# Reading a Nanobody Interface on a TumE Family Protein

The target is a toxin-antitoxin system TumE family protein from Halorussus; the sequence may be one domain of it.

Target sequence: MNLENNPRFEFRDGSFVEVSVTRVPESQIHDLGIKYSFQFVNPDGTPVLRYDNAHGVHERHEGDGDGAPIEYEGNVEAHLERFFDEVEELRR

Starting nanobody (VHH), numbered sequentially along the chain: QVQLQESGGGLVQAGGSLRLSCAASGSAVSKYPMTWYRQAPGKQREWVATMTKSGNKFYASSVEGRFTLSRDNAKNTVYLQMNSLKPEDTAVYYCNLFRDVVDYWGQGTQVTVSS

Here is the predicted structure of the unmutated complex.
């Protein structure tokens, strides 16, 4: 299963990470030509953590709250690693 | 060009152990997410385990506690140590490297666990 097919990484307690990374036309909204969404979800389906750039800004969401700016790690794989590191902290 | 070669598969009795290797060329395993997937006949490809660049390791619930990721950066190789193997672990195991929004896959290595 590859990351471009929105893989789901399910943990023992039924929580999961879902990852989407897509090449998109370069635009003012997506000036890097990449759209991504990383999401960590509780076993009951409620959101815990999300990184995305859907609105042209790199955002971090806690729960169902509003997005806050987050620094982009320079490439999508490094940004995904930051997300997994935070998930690890939250799962402790 | 990035190339991945899995090895170490084979036939083993239930309760046994195998170590899979994924040797990479054209890209450093230490710089990108490395993932093991598996696929049994007639089933979808299933996530097994992921190692991040920083060395954090995540395991699917079906393998947690039995499988262990490691890597040897000098050999540019990722390992999957599989212990306490069950017939349900029978599958082709694939190594994956994610770089620049591209997934690179090996050809797979067959693991067969007999009861």
């Amino acid at each position: 299963m590859n990351l471009e097919n929105n893989p789901r990484f399910e943990f023992r307690d039924g929580s999961f990470v879902e990852v989407s990374v897509t090449r998109v036309p370069e635009s003012q909204i997506h000036d890097l030509g990449i759209k991504y969404s990383f999401q960590f979800v509780n076993p009951d389906g409620t959101p815990v953590l999300r990184y995305d750039n859907a609105h042209g800004v790199h955002e971090r969401h806690e729960g169902d709250g509003d997005g806050a700016p987050i620094e982009y790690e320079g490439n999508v794989e490094a940004h995904l690693e930051r997300f997994f590191d935070e998930v690890e902290e939250l799962r402790r | 060009q990035v190339q991945l070669q899995e090895s170490g598969g084979g036939l083993v009795q239930a309760g046994g152990s195998l170590r899979l290797s994924c040797a990479a060329s054209g890209s450093a395993v230490s710089k990108y997410p490395m993932t093991w997937y598996r696929q049994a006949p007639g089933k979808q490809r299933e996530w097994v385990a992921t190692m991040t660049k920083s060395g954090n390791k995540f395991y699917a619930s079906s393998v947690e506690g039995r499988f262990t990721l490691s890597r040897d950066n000098a050999k540019n190789t990722v390992y999957l140590q599989m212990n306490s193997l069950k017939p349900e672990d029978t599958a082709v195991y694939y190594c994956n490297l994610f770089r620049d929004v591209v997934d690179y896959w090996g050809q797979g290595t067959q693991v067969t666990v007999s009861s």

Every structure and every binding outcome discussed here is computed; none has been measured in a laboratory.

## Round 1: D103N

Problem: Binder residue D103 sits in CDR3. Replace the acid with its uncharged amide, N103. Is the D103N variant predicted to be a stronger binder?

Solution: No, it is predicted to be a far weaker one. In the starting design, D103 uses its side chain to hydrogen-bond the backbone of target L3, and it also rests against target N2. For N103 the model finds no placement it can trust, so we can't list new contacts. The two side chains are almost the same size, so the lost negative charge is the likely culprit. The starting design remains the best so far.

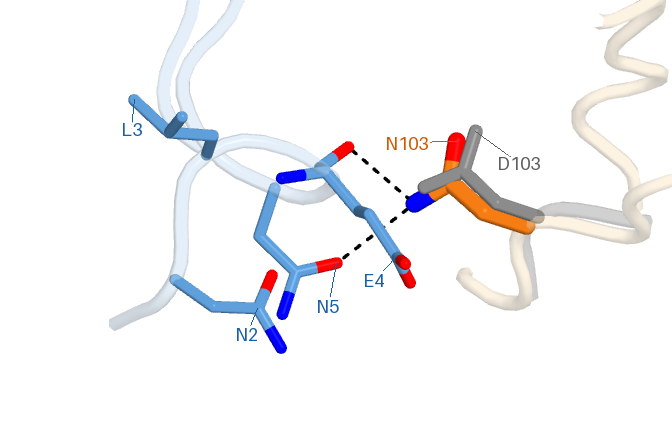
Close-up of D103N, with target residues N2, L3, E4 and N5. In every panel, a dashed line is a polar contact in that particular model; a bond that most other predictions lack is treated as absent in the text.

## Round 2: S54D

Problem: Now go to CDR2, where S54 is small and polar. The substitution S54D makes it acidic. Is that likely to be harmful to binding?

Solution: Yes, the prediction is harmful, by a plain margin. S54 hydrogen-bonds target E81 through its backbone, and its side chain bonds both E81 and D85. With D54 those bonds are gone, and the new acid lies close to D85, another negative charge. Repulsion between like charges probably explains much of the loss. There is some compensation, since binder K53 gains a salt bridge with E81, but W47 loses its contact with F11 and T52 loses F84. S54 stays.

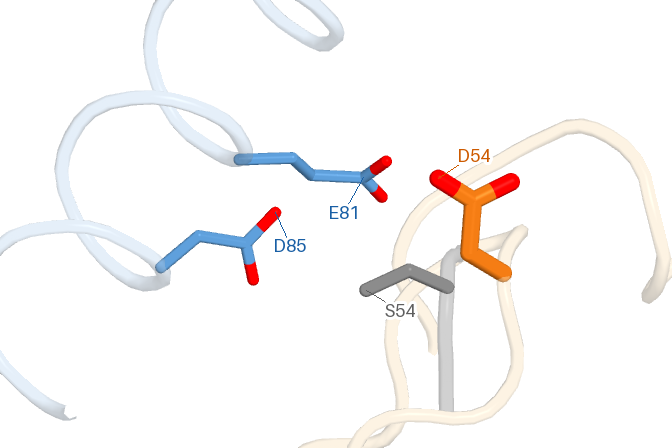
Close-up of S54D, with target residues E81 and D85.

## Round 3: F98R

Problem: F98 is an aromatic residue in CDR3. F98R swaps it for a long, positively charged one. Compare the variant with the best design so far: which is predicted to bind the target more tightly?

Solution: The best design so far, by a large predicted margin. F98 lies against target L3, V21, V76 and E77, a mostly greasy surface with one acid at its edge. An arginine might have been hoped to pair with E77, but the variant yields no dependable pose, so no such pairing can be claimed. The likely reason for the drop is that a charged side chain is a poor replacement for an aromatic one among hydrophobic neighbors. F98 stays.

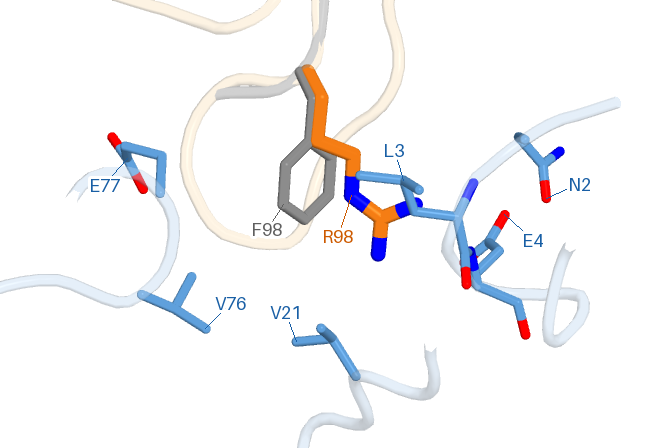
Close-up of F98R, laid onto the earlier design's pose, with target residues N2, L3, E4, V21, V76 and E77.

## Round 4: F58Y

Problem: F58, in CDR2, becomes tyrosine. The ring is kept and a hydroxyl is added. I'd be thankful if you could tell me whether F58Y is predicted to gain or lose affinity.

Solution: It loses affinity, and the predicted loss is large. F58 packs against target F11, F84 and E88. The model can't place the Y58 variant reliably, so its contacts are unknown. All we can infer is that this site tolerates neither the extra bulk nor the extra polarity of one hydroxyl; which of them matters more is open. F58 stays.

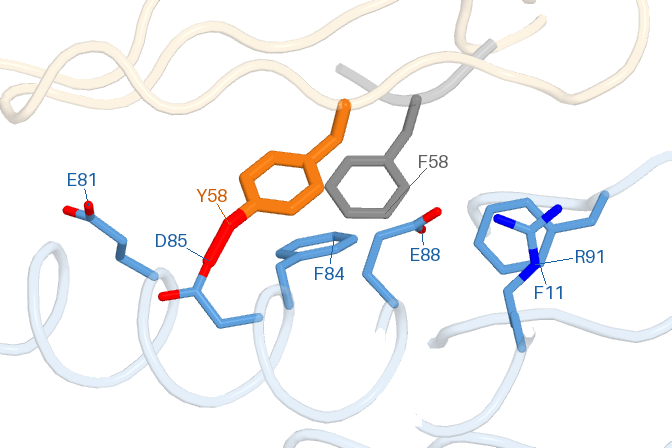
Close-up of F58Y, with target residues F11, E81, F84, D85, E88 and R91.

## Round 5: S54L/D100Y

Problem: Two substitutions arrive together. S54L puts a greasy side chain in CDR2, and D100Y puts an aromatic one in CDR3 where an acid was. Is the S54L/D100Y variant predicted to be a stronger binder?

Solution: No, a far weaker one is predicted. S54 brings its backbone and side-chain hydrogen bonds to E81, plus a side-chain bond to D85. D100 has a backbone hydrogen bond to target R23, though its acid lies uncomfortably near E77. The variant has no trustworthy pose. Leucine can't form the side-chain hydrogen bonds that serine does, which may contribute, but the pair was modelled only as a pair, so the blame can't be divided. Both original residues stay.

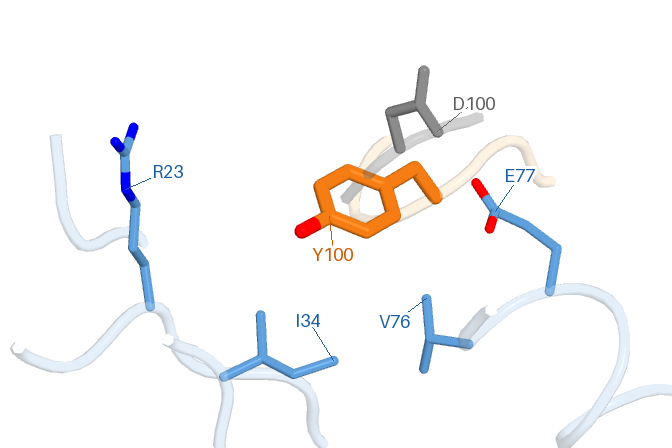
Close-up of D100Y, with target residues R23, I34, V76 and E77.

## Round 6: F58Y/D100E

Problem: F58Y returns, this time alongside D100E, which lengthens the CDR3 acid without changing its charge. Is the combination likely to be harmful to binding?

Solution: Yes, very harmful by prediction. Again no reliable pose emerges, so what became of F58's packing on F11, F84 and E88, or of D100's backbone bond to R23, can't be read. We do have a clue: F58Y alone was already predicted far worse, so it could account for this result by itself. What D100E adds or subtracts is hidden. The best design so far is unchanged.

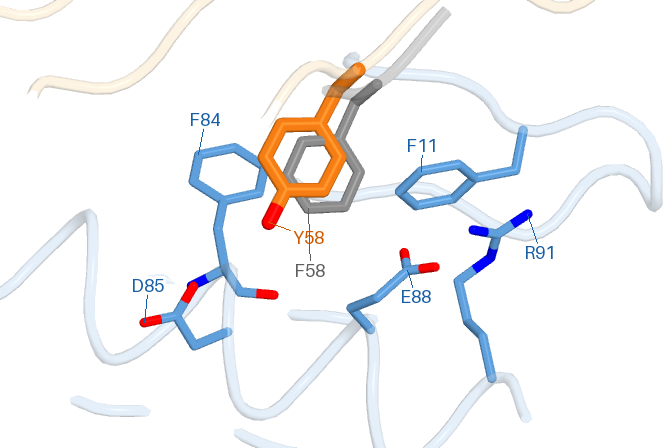
Close-up of F58Y from the F58Y/D100E variant, with target residues F11, F84, D85, E88 and R91.

## Round 7: T52A

Problem: T52 sits in CDR2. T52A trims it to a bare methyl group. Which is predicted to bind more tightly, the T52A variant or the best design so far?

Solution: The best design so far, and the predicted gap is large. T52 packs against target E81 and F84. Alanine is smaller and has no hydroxyl, so it probably fills this spot less well. Still, so large a drop from so small a trim is more than the listed contacts explain, and the variant's own pose is too uncertain to help. T52 stays.

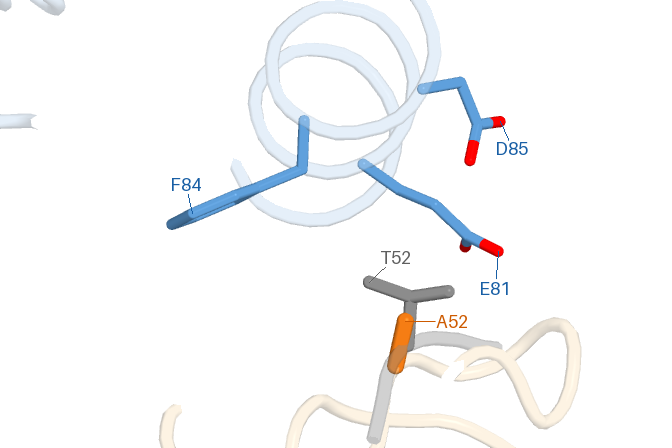
Close-up of T52A, with target residues E81, F84 and D85.

## Round 8: S54G/Y59E

Problem: Another pair, both in CDR2. S54G removes a side chain, and Y59E turns an aromatic residue into an acid. Does the variant gain or lose predicted affinity?

Solution: It loses affinity, a plain predicted drop. G54 keeps the backbone hydrogen bond to E81, but the side-chain bonds to E81 and D85 vanish with the side chain. At position 59, tyrosine and glutamate alike only graze target E10 and F11. Elsewhere, binder W47 loses its contact with F11. The missing serine hydroxyl is a reasonable suspect, though the pairing prevents a firm verdict. Neither substitution is kept.

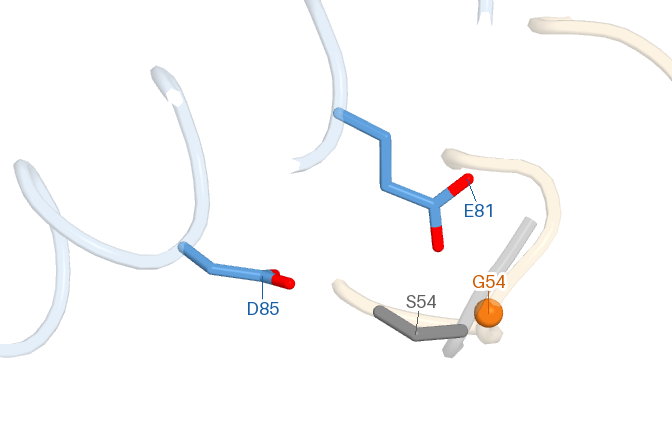
Close-up of S54G, with target residues E81 and D85.

## Round 9: K53S

Problem: K53, in CDR2, is long and positively charged. K53S makes it short and neutral. Is the K53S variant predicted to be a stronger binder?

Solution: Yes, stronger. K53 holds target E81 with a backbone hydrogen bond and packs against it. S53 keeps the backbone bond and adds a side-chain hydrogen bond to the same glutamate. That new bond may be what helps, since a short polar side chain can serve an acid without carrying a charge. The bill is small: T52 loses its packing on F84. K53S is carried forward, and the best design so far now has S53.

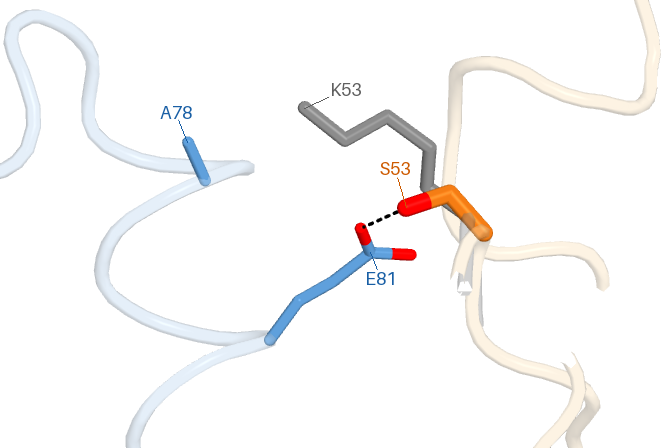
Close-up of K53S, with target residues A78 and E81.

## Round 10: T35F

Problem: T35 belongs to CDR1. T35F exchanges a small polar residue for a large aromatic one. Is this likely to be harmful to binding?

Solution: No, it is likely beneficial, according to the prediction. T35 makes only marginal contact with target M1, whereas F35 packs against both M1 and F9. A larger hydrophobic side chain beside hydrophobic neighbors is the simplest explanation. Contacts also improve in CDR2: T52 packs on F84 again and hydrogen-bonds D85, while N56 packs on E88. T35F joins K53S in the best design so far.

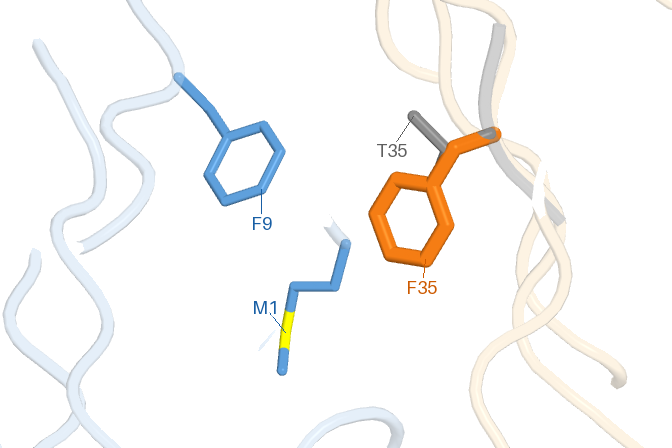
Close-up of T35F, with target residues M1 and F9.

## Round 11: F98L

Problem: Back to F98 in CDR3, now with a gentler change. F98L stays hydrophobic but gives up the ring. Which is predicted to bind more tightly, the variant or the best design so far?

Solution: The best design so far, by a plain margin. In it, F98 packs against M1, L3, V76, E77 and L80. L98 keeps M1, L3 and E77 but lets go of V76 and L80. Leucine is the smaller side chain, and it probably covers less of this surface. T52 also loses F84, and N56 loses E88. F98 stays.

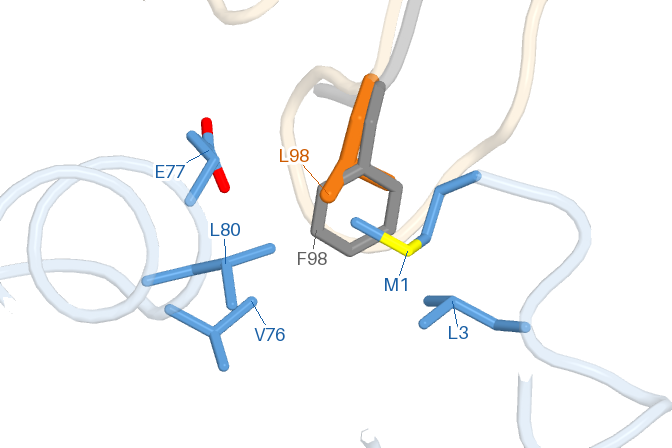
Close-up of F98L, with target residues M1, L3, V76, E77 and L80.

## Round 12: P33M/V101L

Problem: P33M, in CDR1, and V101L, in CDR3, both install longer hydrophobic side chains. Does the pair gain or lose predicted affinity?

Solution: It gains affinity. P33 packs on E77 and E81; M33 instead packs on L80, E81 and F84, and adds a backbone hydrogen bond to E81. V101 touches R23, while L101 reaches R23, I34 and V76. More hydrophobic contact at both sites is a likely reason, though neither substitution can claim the credit alone. Some contacts are lost: T52 with F84, F98 with L80, and D100's backbone bond to R23. Both substitutions are carried forward.

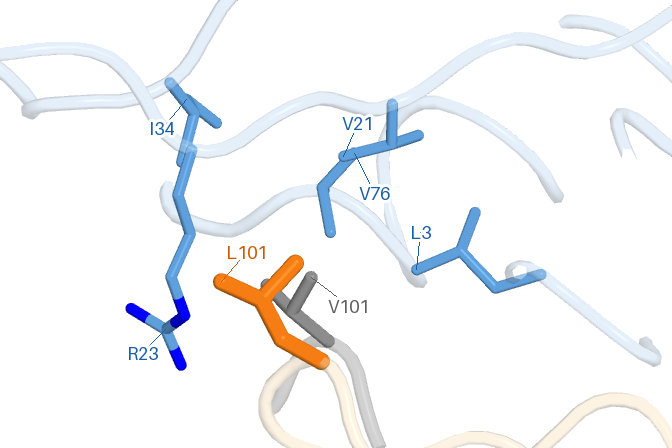
Close-up of V101L, with target residues L3, V21, R23, I34 and V76.

## Round 13: D103R

Problem: D103 comes up again, in the improved background. D103R reverses its charge. Is the D103R variant predicted to be a stronger binder?

Solution: No, a far weaker one. D103's side chain now hydrogen-bonds the backbone of M1, N2 and L3, and packs on M1 and N2. R103 abandons all of that for target N5, which it hydrogen-bonds and packs against. Nearby, F35 and Y37 lose their contacts with M1. Binder S61 gains a backbone bond to E10, evidently too little to compensate. Losing the acid's hold on the target's first residues is the likely cause. D103 stays.

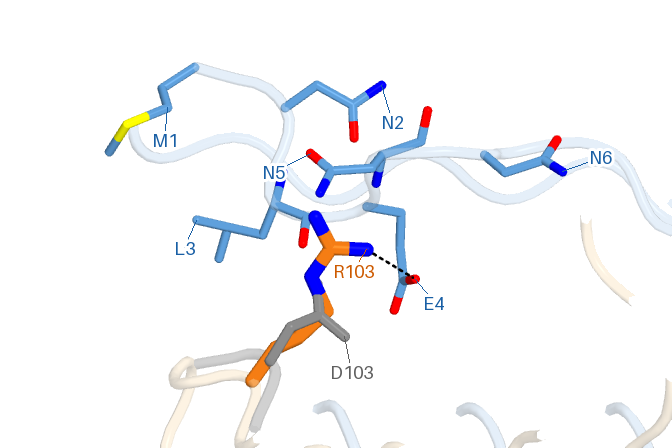
Close-up of D103R, with target residues M1, N2, L3, E4, N5 and N6.

## Round 14: D103F

Problem: Same position, different chemistry: D103F offers a large, uncharged aromatic ring. Is it likely to be harmful to binding?

Solution: Yes, and severely, by prediction. F103 does pack on M1, N2 and L3, and binder R45 and W105 pick up contacts with M1. But phenylalanine's side chain can't replace the acid's hydrogen bonds to the target backbone, which probably matters more than the added packing. Y37 also loses its bond to the backbone of M1, F35 loses M1, and Y32 loses E77. D103 stays.

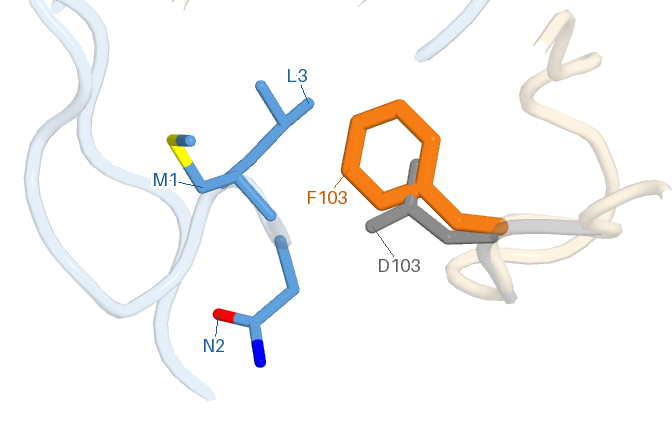
Close-up of D103F, with target residues M1, N2 and L3.

## Round 15: Y59M/D100E

Problem: Y59M, in CDR2, trades a ring for a flexible chain, and D100E, in CDR3, lengthens an acid. Which is predicted to bind more tightly, this variant or the best design so far?

Solution: Neither; the two are predicted to be about equal. M59 grazes E10 and F11 just as Y59 does. E100 keeps D100's backbone hydrogen bond to target E77. With so little changed at the interface, an even result is unsurprising, although opposing small effects could be hidden in the pair. The best design so far keeps Y59 and D100.

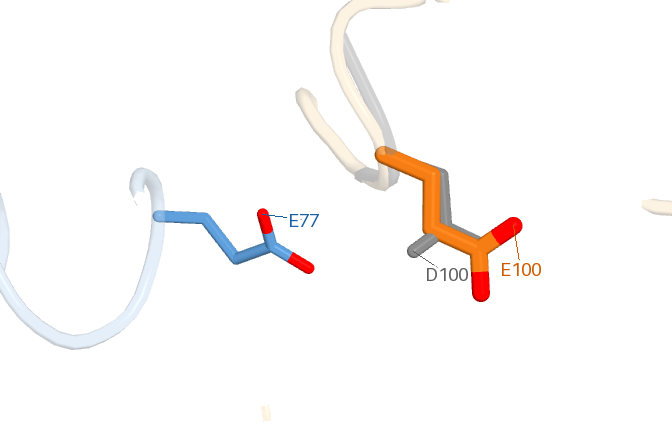
Close-up of D100E, with target residue E77.

## Round 16: F58Q

Problem: F58 in CDR2 once more. F58Q replaces the ring with a polar amide. Is affinity predicted to rise or fall?

Solution: It falls, by a large predicted amount. Q58 still packs on F11 and gains a hydrogen bond to R91, but it loses F84 and E88. A polar side chain probably can't replace the aromatic packing here. The disturbance spreads: M33 loses its backbone bond to E81, Y32 loses E77, and Y37 no longer packs on M1. T52 gains E81 and R99 gains E77, without rescuing the prediction. F58 stays.

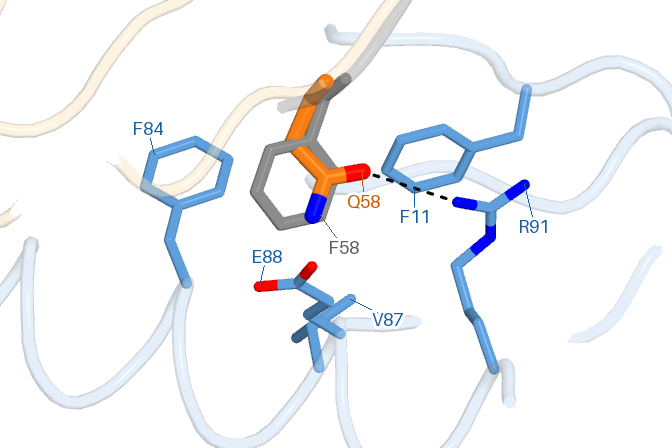
Close-up of F58Q, with target residues F11, F84, V87, E88 and R91.

## Round 17: Y32H

Problem: Y32, in CDR1, becomes histidine, a smaller and more polar ring. Is the Y32H variant predicted to be a stronger binder?

Solution: No, it is predicted to bind about as well. Y32 packs on target E77; H32 does too, and adds a hydrogen bond to it. Meanwhile D100 loses its backbone bond to that same E77. One bond gained and one lost may roughly cancel. The substitution is not carried forward.

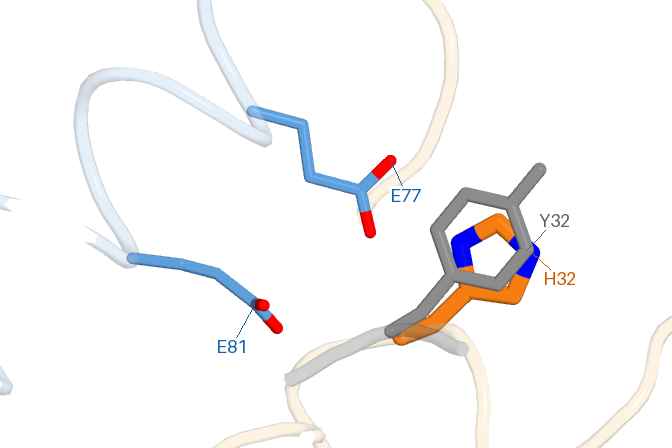
Close-up of Y32H, with target residues E77 and E81.

## The best design overall

The best design combines K53S, T35F, P33M and V101L, and is predicted to bind far better than the starting nanobody.

Final sequence: QVQLQESGGGLVQAGGSLRLSCAASGSAVSKYMMFWYRQAPGKQREWVATMTSSGNKFYASSVEGRFTLSRDNAKNTVYLQMNSLKPEDTAVYYCNLFRDLVDYWGQGTQVTVSS

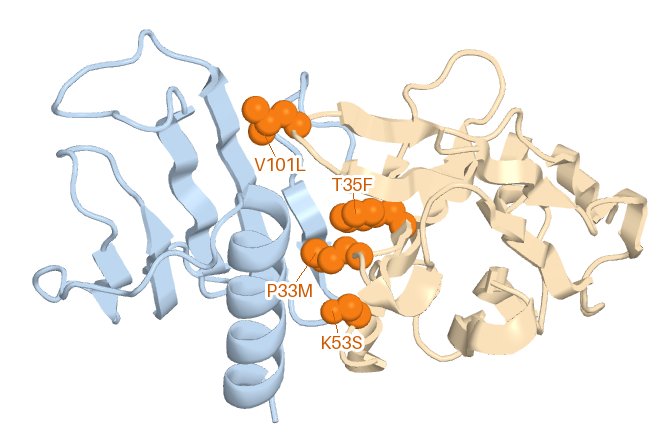
The whole final complex, target pale blue and binder pale orange, with the side chains that differ from the start as orange spheres.

## What this target wants from a binder

The predictions favor an acid at D103, reaching the backbone of the target's first residues. Amide, arginine and phenylalanine all fare far worse there.

They favor phenylalanine at 58, against F11 and F84; tyrosine and glutamine are both heavily penalized. Position 98 also wants a large aromatic: leucine costs something, arginine much more. Phenylalanine at 35 helps against M1 and F9. Longer hydrophobic residues at 33 and 101 look favorable as a pair, their separate shares unknown.

Facing E81 and D85, small polar residues suit CDR2. Serine at 53 helps, and serine at 54 beats aspartate; glycine and leucine at 54 also accompany losses, but only in mixed variants. Keep threonine at 52, since alanine is predicted to be costly.

Positions 32, 59 and 100 seem more forgiving: histidine at 32 is neutral, as is methionine at 59 together with glutamate at 100. That tolerance has limits or partners we can't separate, because other changes at 59 and 100 appeared in losing pairs.

Above all, avoid placing a new acid beside D85, polar groups where F58 packs, or anything but the acid at 103.